Student: The target is a putative gamma-glutamylcyclotransferase from Penicillium: MKLRSAPPGYFFRPEKPPSHTDPFAAPTGPYFFYGTLSDPAMLRDVLGLVTEPQLRPGTITGYECKLWGQYPALLDGPENVVYGAVYHVETEEHGERLASYETDNYRADPCRIKYTDGNEPVDDIGYVFKFVGNVRDLSDGTFDLGTWLRRMKRVAEDSSNVM

The starting design is an 86-residue minibinder: MKTAKELLKELKKSLRKVLKENRDAPDAEKDRLVNEFMKLAIEYLRMNGLNNKEINEIKKELLKVDREVRKAQRAASGGSSSSSSS

Modelled complex:
């Protein structure tokens, strides 16, 4: 679970999928990730998969990113290209797990995805988590997945040492 | 309320109209217009109670229409040798 004021690298994975807050079932199909869920190990853990999933590289256009604490926050923006990774969500339960991880500060919104790996399909209409929280909580800056993962690894090692 | 088949028929007609009215637009602008169309179409389908399977099937059909209409528009402009998607 994303927490704006949590220490760097902190996350919570629920034991069972929580109830999502949208009255409609969570959508299935391609999801574009531009933040922490772009990491296959992180996505595996959030979804409760046995093995690391394969993601396809892609882009979306017409968005911009700011920061919500240590996480990227996607907003509508003029003609900017955002690079990310795409996973095909097969079940509503998996969609609900993603929504729980993102919290009510983000909402899955339809988006056009263009794949960049040269394979078919070359595009699709899927979903992206856009920030819908309080814009006063946003700051300027860039998200770096590698830096975030190193912080998470350090936190995990510290927790293992404590027992 | 409307069935998935009736909704698909309406959405195909609307998408063809958008592409017809913007025949001369660059592909980048057509992409933007189709993306906006698809966002509204998905919301419309959800409000009509369609499930994920039905919505995903309709999305695929609408993308097929987009590709078919643009291919026909390029062919009508007489330019297989000028096949850039401009």
């Amino acid at each position: 679970m994303k927490l704006r004021s949590a220490p760097p690298g902190y996350f919570f994975r629920p034991e069972k999928p929580p109830s999502h807050t949208d009255p409609f079932a969570a959508p299935t199909g391609p999801y574009f990730f531009y933040g922490t869920l772009s990491d296959p190990a992180m996505l595996r853990d959030v979804l409760g998969l046995v093995t690391e999933p394969q993601l396809r590289p892609g882009t979306i256009t017409g968005y911009e990113c700011k920061l919500w604490g240590q996480y990227p926050a996607l907003l509508d923006g003029p003609e900017n290209v955002v690079y990310g990774a795409v996973y095909h969500v097969e079940t509503e339960e998996h969609g609900e797990r993603l929504a729980s991880y993102e919290t009510d500060n983000y909402r899955a919104d339809p988006c056009r995805i263009k794949y960049t790996d040269g394979n078919e399909p070359v595009d699709d209409i899927g979903y992206v988590f856009k920030f819908v929280g309080n814009v006063r909580d946003l700051s300027d800056g860039t998200f770096d997945l590698g830096t975030w993962l190193r912080r998470m690894k350090r936190v995990a090692e510290d927790s293992s040492n404590v027992m | 309320m409307k069935t998935a088949k009736e909704l698909l028929k309406e959405l195909k007609k609307s998408l063809r109209k958008v592409l017809k009215e913007n025949r001369d637009a660059p592909d980048a602008e057509k992409d933007r217009l189709v993306n906006e169309f698809m966002k509204l179409a998905i919301e419309y389908l959800r409000m009509n109670g369609l499930n994920n399977k039905e919505i995903n099937e309709i999305k695929k059909e609408l993308l097929k229409v987009d590709r078919e209409v643009r291919k026909a528009q390029r062919a009508a402009s007489g330019g297989s040798s000028s096949s850039s998607s401009s």

Where do they meet?

Tutor: The binder's second and third helices lie against target strands carrying nonpolar Pro110 and Ile125 and charged Arg112, Lys114 and Asp123. Helix 3 also reaches the target loop around Thr28. Every structure here, and every gain, loss or tie, is a computational estimate rather than a measurement.

Student: What does E29R/K39Y do in helix 2?

Tutor: It ranks higher and becomes the parent sequence. Binder Lys39 rests on target Pro110, whereas Tyr39 covers both Pro110 and Asp109. An aromatic ring plausibly suits the proline surface. Position 29 makes no lasting contact either way, though its charge reversal may contribute.

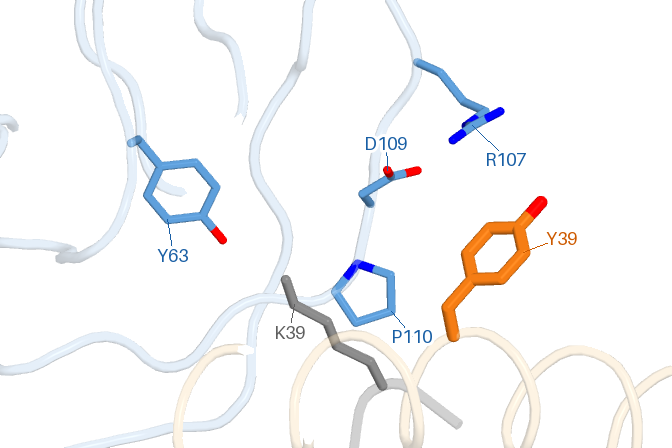
K39Y near target Asp109 and Pro110, with the old side chain gray, the new one orange and target residues blue. Dashes in these pictures mark polar contacts in a single prediction; a bond that most other predictions lack is treated as absent in the text.

Student: And P26S/E43Q?

Tutor: The predicted effect is positive, so both mutations carry forward. In a binder loop, Ser26 hydrogen-bonds to target Glu79, where proline has no stable contact. On helix 2, Gln43 begins to graze target Phe24. Either change could be responsible.

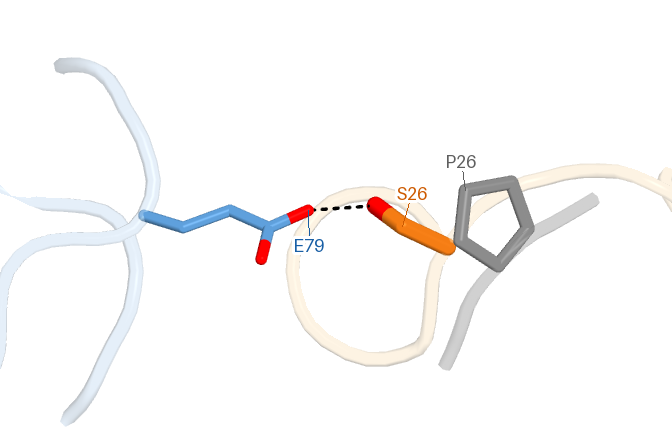
P26S beside target Glu79.

Student: How about N35H/M38Y on helix 2?

Tutor: That design comes out behind in the prediction. His35 preserves Asn35's hydrogen bonds to target Tyr63 and the Arg112 backbone, but both mutated positions lose contact with target Pro110, and the binder shifts. The bulkier rings may fit less well against these strands.

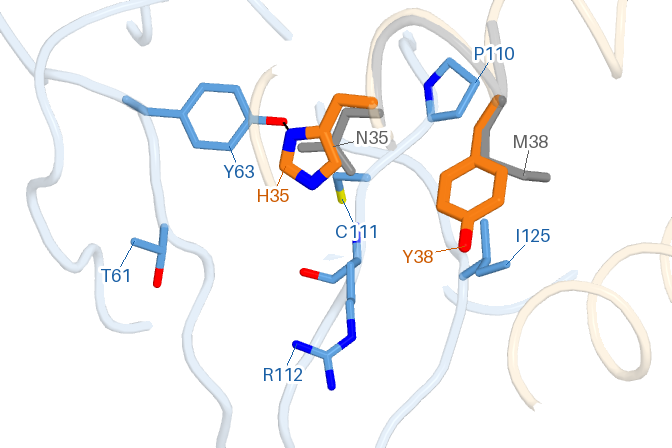
N35H/M38Y near target Tyr63, Pro110 and Ile125, with the old binder overlaid on the new pose.

Student: What happens with R46E/N52Q?

Tutor: It ranks far lower, with no reliable placement on the target. In the parent sequence, Arg46 of helix 2 touches target Phe24 and hydrogen-bonds to the Ala25 backbone. Asn52 of helix 3 bonds to target Glu92 and the Ala26 backbone. Disturbing both attachments to this loop may be too costly.

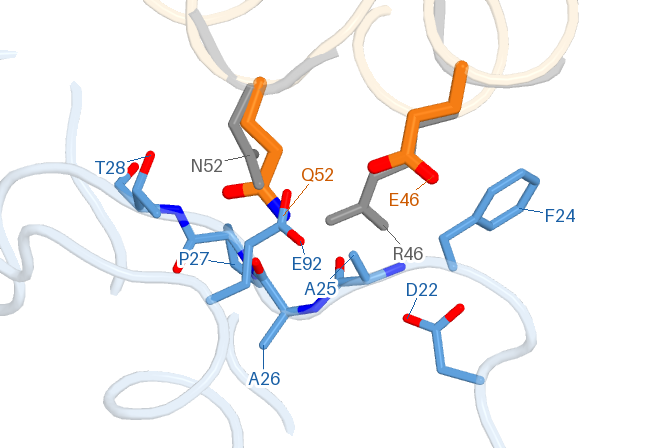
R46E/N52Q overlaid on the earlier pose, near target Phe24, Ala26 and Glu92.

Student: And N35Y/N52R?

Tutor: The predicted effect is strongly negative, and the binder's position is uncertain. Both asparagines combine close packing with hydrogen bonds to the target backbone. Much larger residues might spoil that geometry, but their separate effects are unknown.

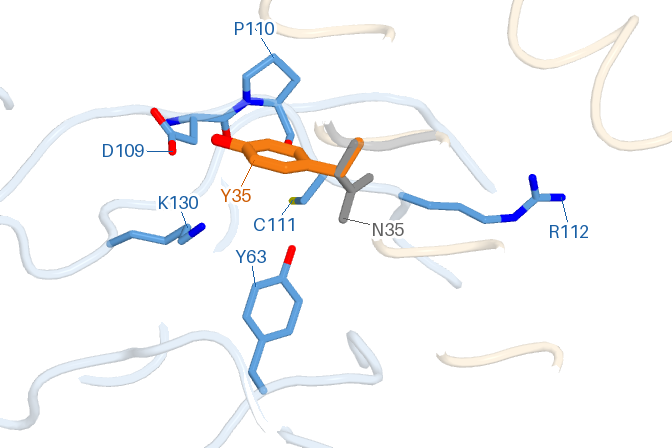
N35Y overlaid on the earlier pose, near target Tyr63, Cys111 and Arg112.

Student: What about R32K/N56Q?

Tutor: It falls far behind in the prediction, without a convincing complex. Binder Arg32 only brushes the target, whereas Asn56 on helix 3 hydrogen-bonds to both the backbone and side chain of target Thr28. That makes N56Q the likelier cause, though it adds just one methylene group.

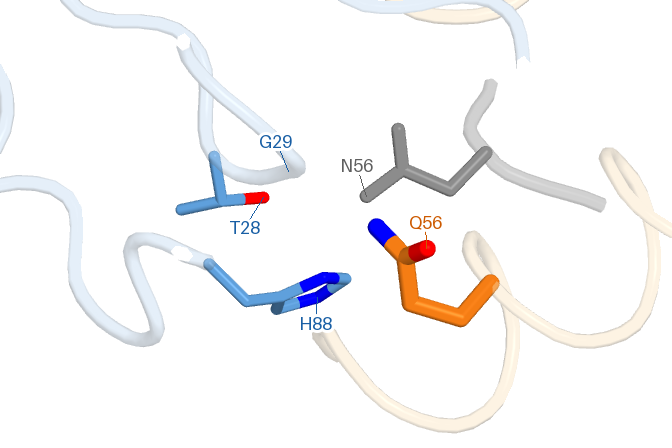
N56Q near target Thr28, Gly29 and His88.

Student: How does A28L/Y39F fare?

Tutor: It ranks lower. Leu28 on helix 2 keeps alanine's contact with target Glu79 and adds Thr61. Phe39 retains tyrosine's packing against target Arg107 and Pro110 and adds Asp109. These contacts don't explain the decline.

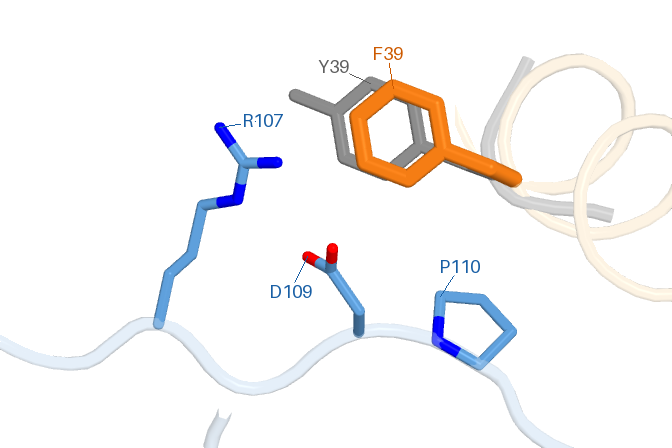
Y39F beside target Arg107, Asp109 and Pro110.

Student: And A28T/N56Q?

Tutor: This design ranks much lower. Binder position 28 trades target Glu79 for Thr61. Gln56 still bonds to the backbone of target Thr28 but loses the side-chain bond. That suggests asparagine's length matters, although neither design with N56Q isolates it.

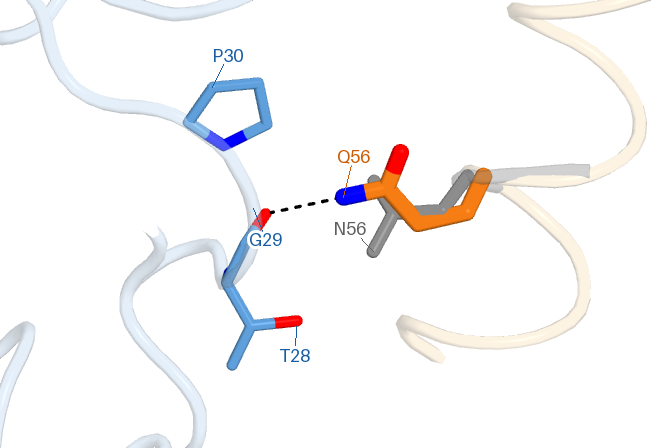
N56Q near target Thr28, Gly29 and Pro30.

Student: What does R46K/N52G do?

Tutor: It comes out far behind in the prediction, and no dependable arrangement emerges. Lysine keeps the charge at binder position 46 but lacks arginine's flat end, while glycine removes the Asn52 side chain and can loosen a helix. Either could weaken the modelled hold on the target loop.

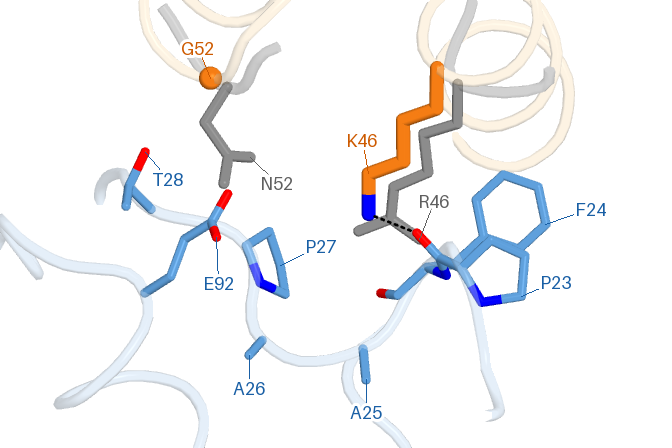
R46K/N52G near target Phe24, Pro27 and Glu92.

Student: And Q43N/R46E?

Tutor: There is a large negative predicted effect. The shorter Asn43 no longer reaches target Phe24. Glu46 still touches that ring but loses arginine's hydrogen bond to the target's Ala25 backbone. A negative charge may also be unwelcome near target Asp22.

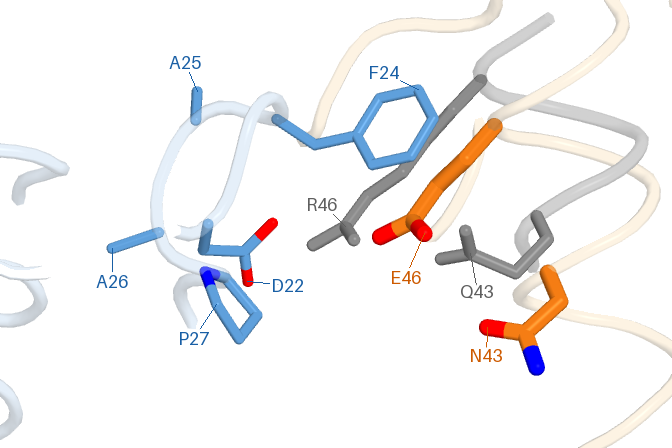
Q43N/R46E near target Asp22, Phe24 and Ala25.

Student: What about I42G/N52D?

Tutor: It ranks far lower, and the binder sits differently. Glycine removes the packing of Ile42, on helix 2, against target Pro110 and Tyr127. Asp52 gives up asparagine's contacts for a salt bridge with target Arg107, which apparently cannot compensate.

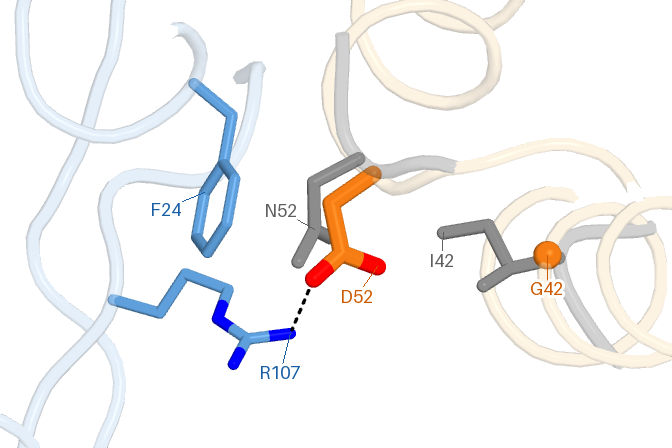
I42G/N52D near target Phe24 and Arg107, with the old binder overlaid on the new pose.

Student: How does Q43R/K59I compare?

Tutor: The prediction puts it far behind. Arg43 leans more fully on target Phe24. On helix 3, Ile59 still touches target Ile125 but cannot donate lysine's hydrogen bond to its backbone. Binder Asn52 also loses target Ala26 and Pro27. These losses probably outweigh the added packing.

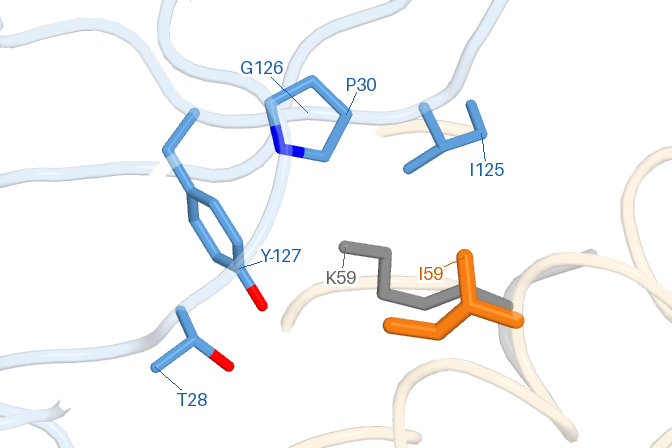
K59I near target Ile125, Gly126 and Tyr127.

Student: And N56Y/L63E on helix 3?

Tutor: It ranks much lower, with no trustworthy pose. Tyrosine is unlikely to reproduce Asn56's bonds to target Thr28. Binder Leu63 lies against target Asp123, Asp124 and Ile125, so glutamate there could be repelled by the aspartates.

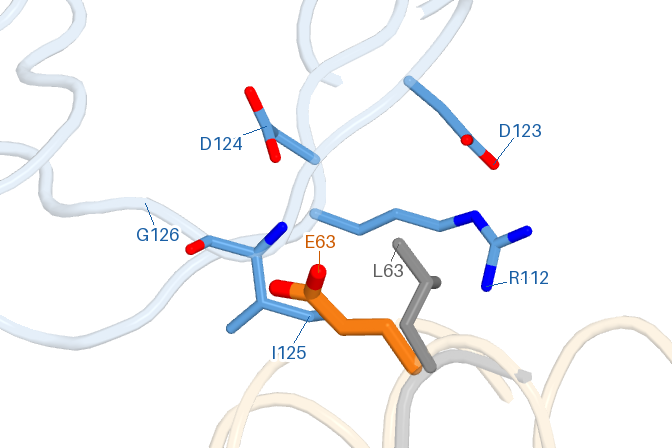
L63E overlaid on the earlier pose, near target Asp123, Asp124 and Ile125.

Student: What happens with L19K/R46F?

Tutor: It comes out ahead in the prediction and becomes the parent sequence. Phe46 exchanges arginine's contacts for packing along target His20, Thr21, Asp22 and Pro23. Binder Tyr39 and Ile42 now reach target Phe24, and Ile42 also meets Pro23, while binder Asn52 loses its backbone bond. Position 19 on helix 1 has no persistent target contact before or after, so broader packing on the loop is the likelier explanation.

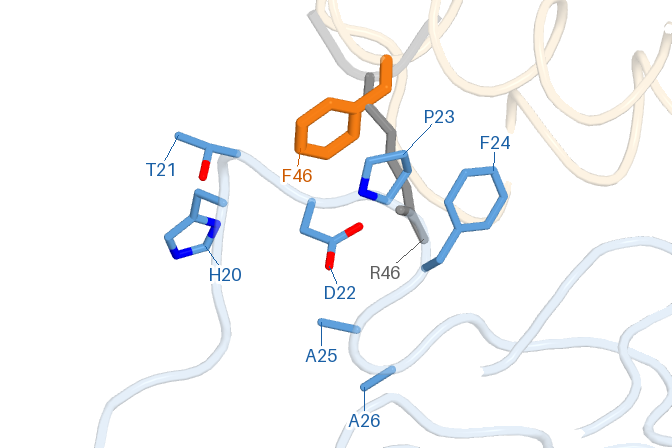
R46F beside target His20, Thr21, Asp22 and Pro23.

Student: And Y39D/S86E?

Tutor: The predicted effect is sharply negative, leaving the binder without a credible position. Aspartate removes the Tyr39 ring from target Phe24 and Pro110 and may place like charges together near target Asp109. Ser86, at the binder's tail, makes no regular contact, so suspicion falls on Y39D.

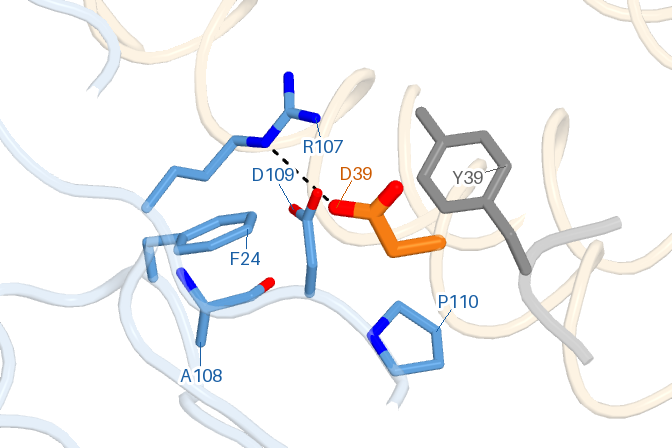
Y39D near target Phe24, Asp109 and Pro110.

Student: What about V34F/N52Q?

Tutor: It ranks about level, so the parent sequence stays. Val34 on helix 2 only skims target Ile125, whereas Phe34 packs against it and Arg112. Binder position 52 moves from target Thr28 to Pro27. Binder Asp66 gains a salt bridge to target Arg112, but binder Asp31 loses its bridge to Lys114, and binder Asn56 and Lys59 lose their bonds to the target backbone. Gains and losses seem to cancel.

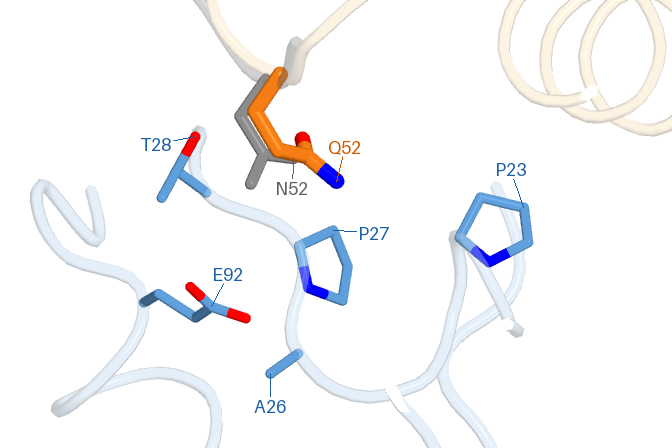
N52Q near target Pro27, Thr28 and Glu92.

Student: Which design is best overall?

Tutor: The one carrying L19K/P26S/E29R/K39Y/E43Q/R46F, which ranks far higher than the start and has a confidently predicted interface: MKTAKELLKELKKSLRKVKKENRDASDARKDRLVNEFMYLAIQYLFMNGLNNKEINEIKKELLKVDREVRKAQRAASGGSSSSSSS

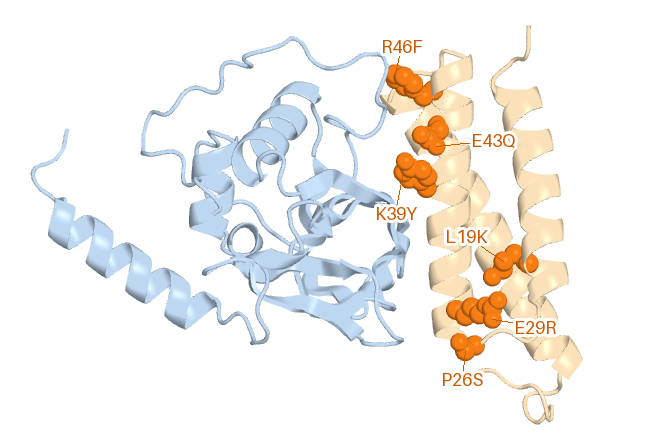
The final complex, with the target pale blue, the binder pale orange and side chains that differ from the start as orange spheres.

Student: So what does this target want from a binder?

Tutor: The mutations come in pairs, so single-position lessons are inferences. The predictions favor an aromatic and nonpolar face on helix 2: Met38, Tyr39 and Ile42 around target Pro110, and Phe46 along the target loop from His20 to Pro23.

They also favor well-fitted hydrogen bonds, from binder Asn35 to target Tyr63 and Arg112, binder Asn56 to target Thr28, and binder Lys59 to target Ile125 and Tyr127. At the edges, the best design pairs its Ser26 with target Glu79, its Asp31 with target Arg112 and Lys114, and its Arg67 with target Asp123, while its Leu63 covers target Ile125.

The predictions argue against acidic residues at binder positions 39, 46 and 63, glycine at 42, isoleucine at 59, and larger side chains at 35, 38 and 56. Asparagine is the safest choice at 52, though glutamine is tolerated alongside Phe34 and Phe46. Extra packing brings no predicted gain when it costs the hydrogen bonds of Asn56 or Lys59.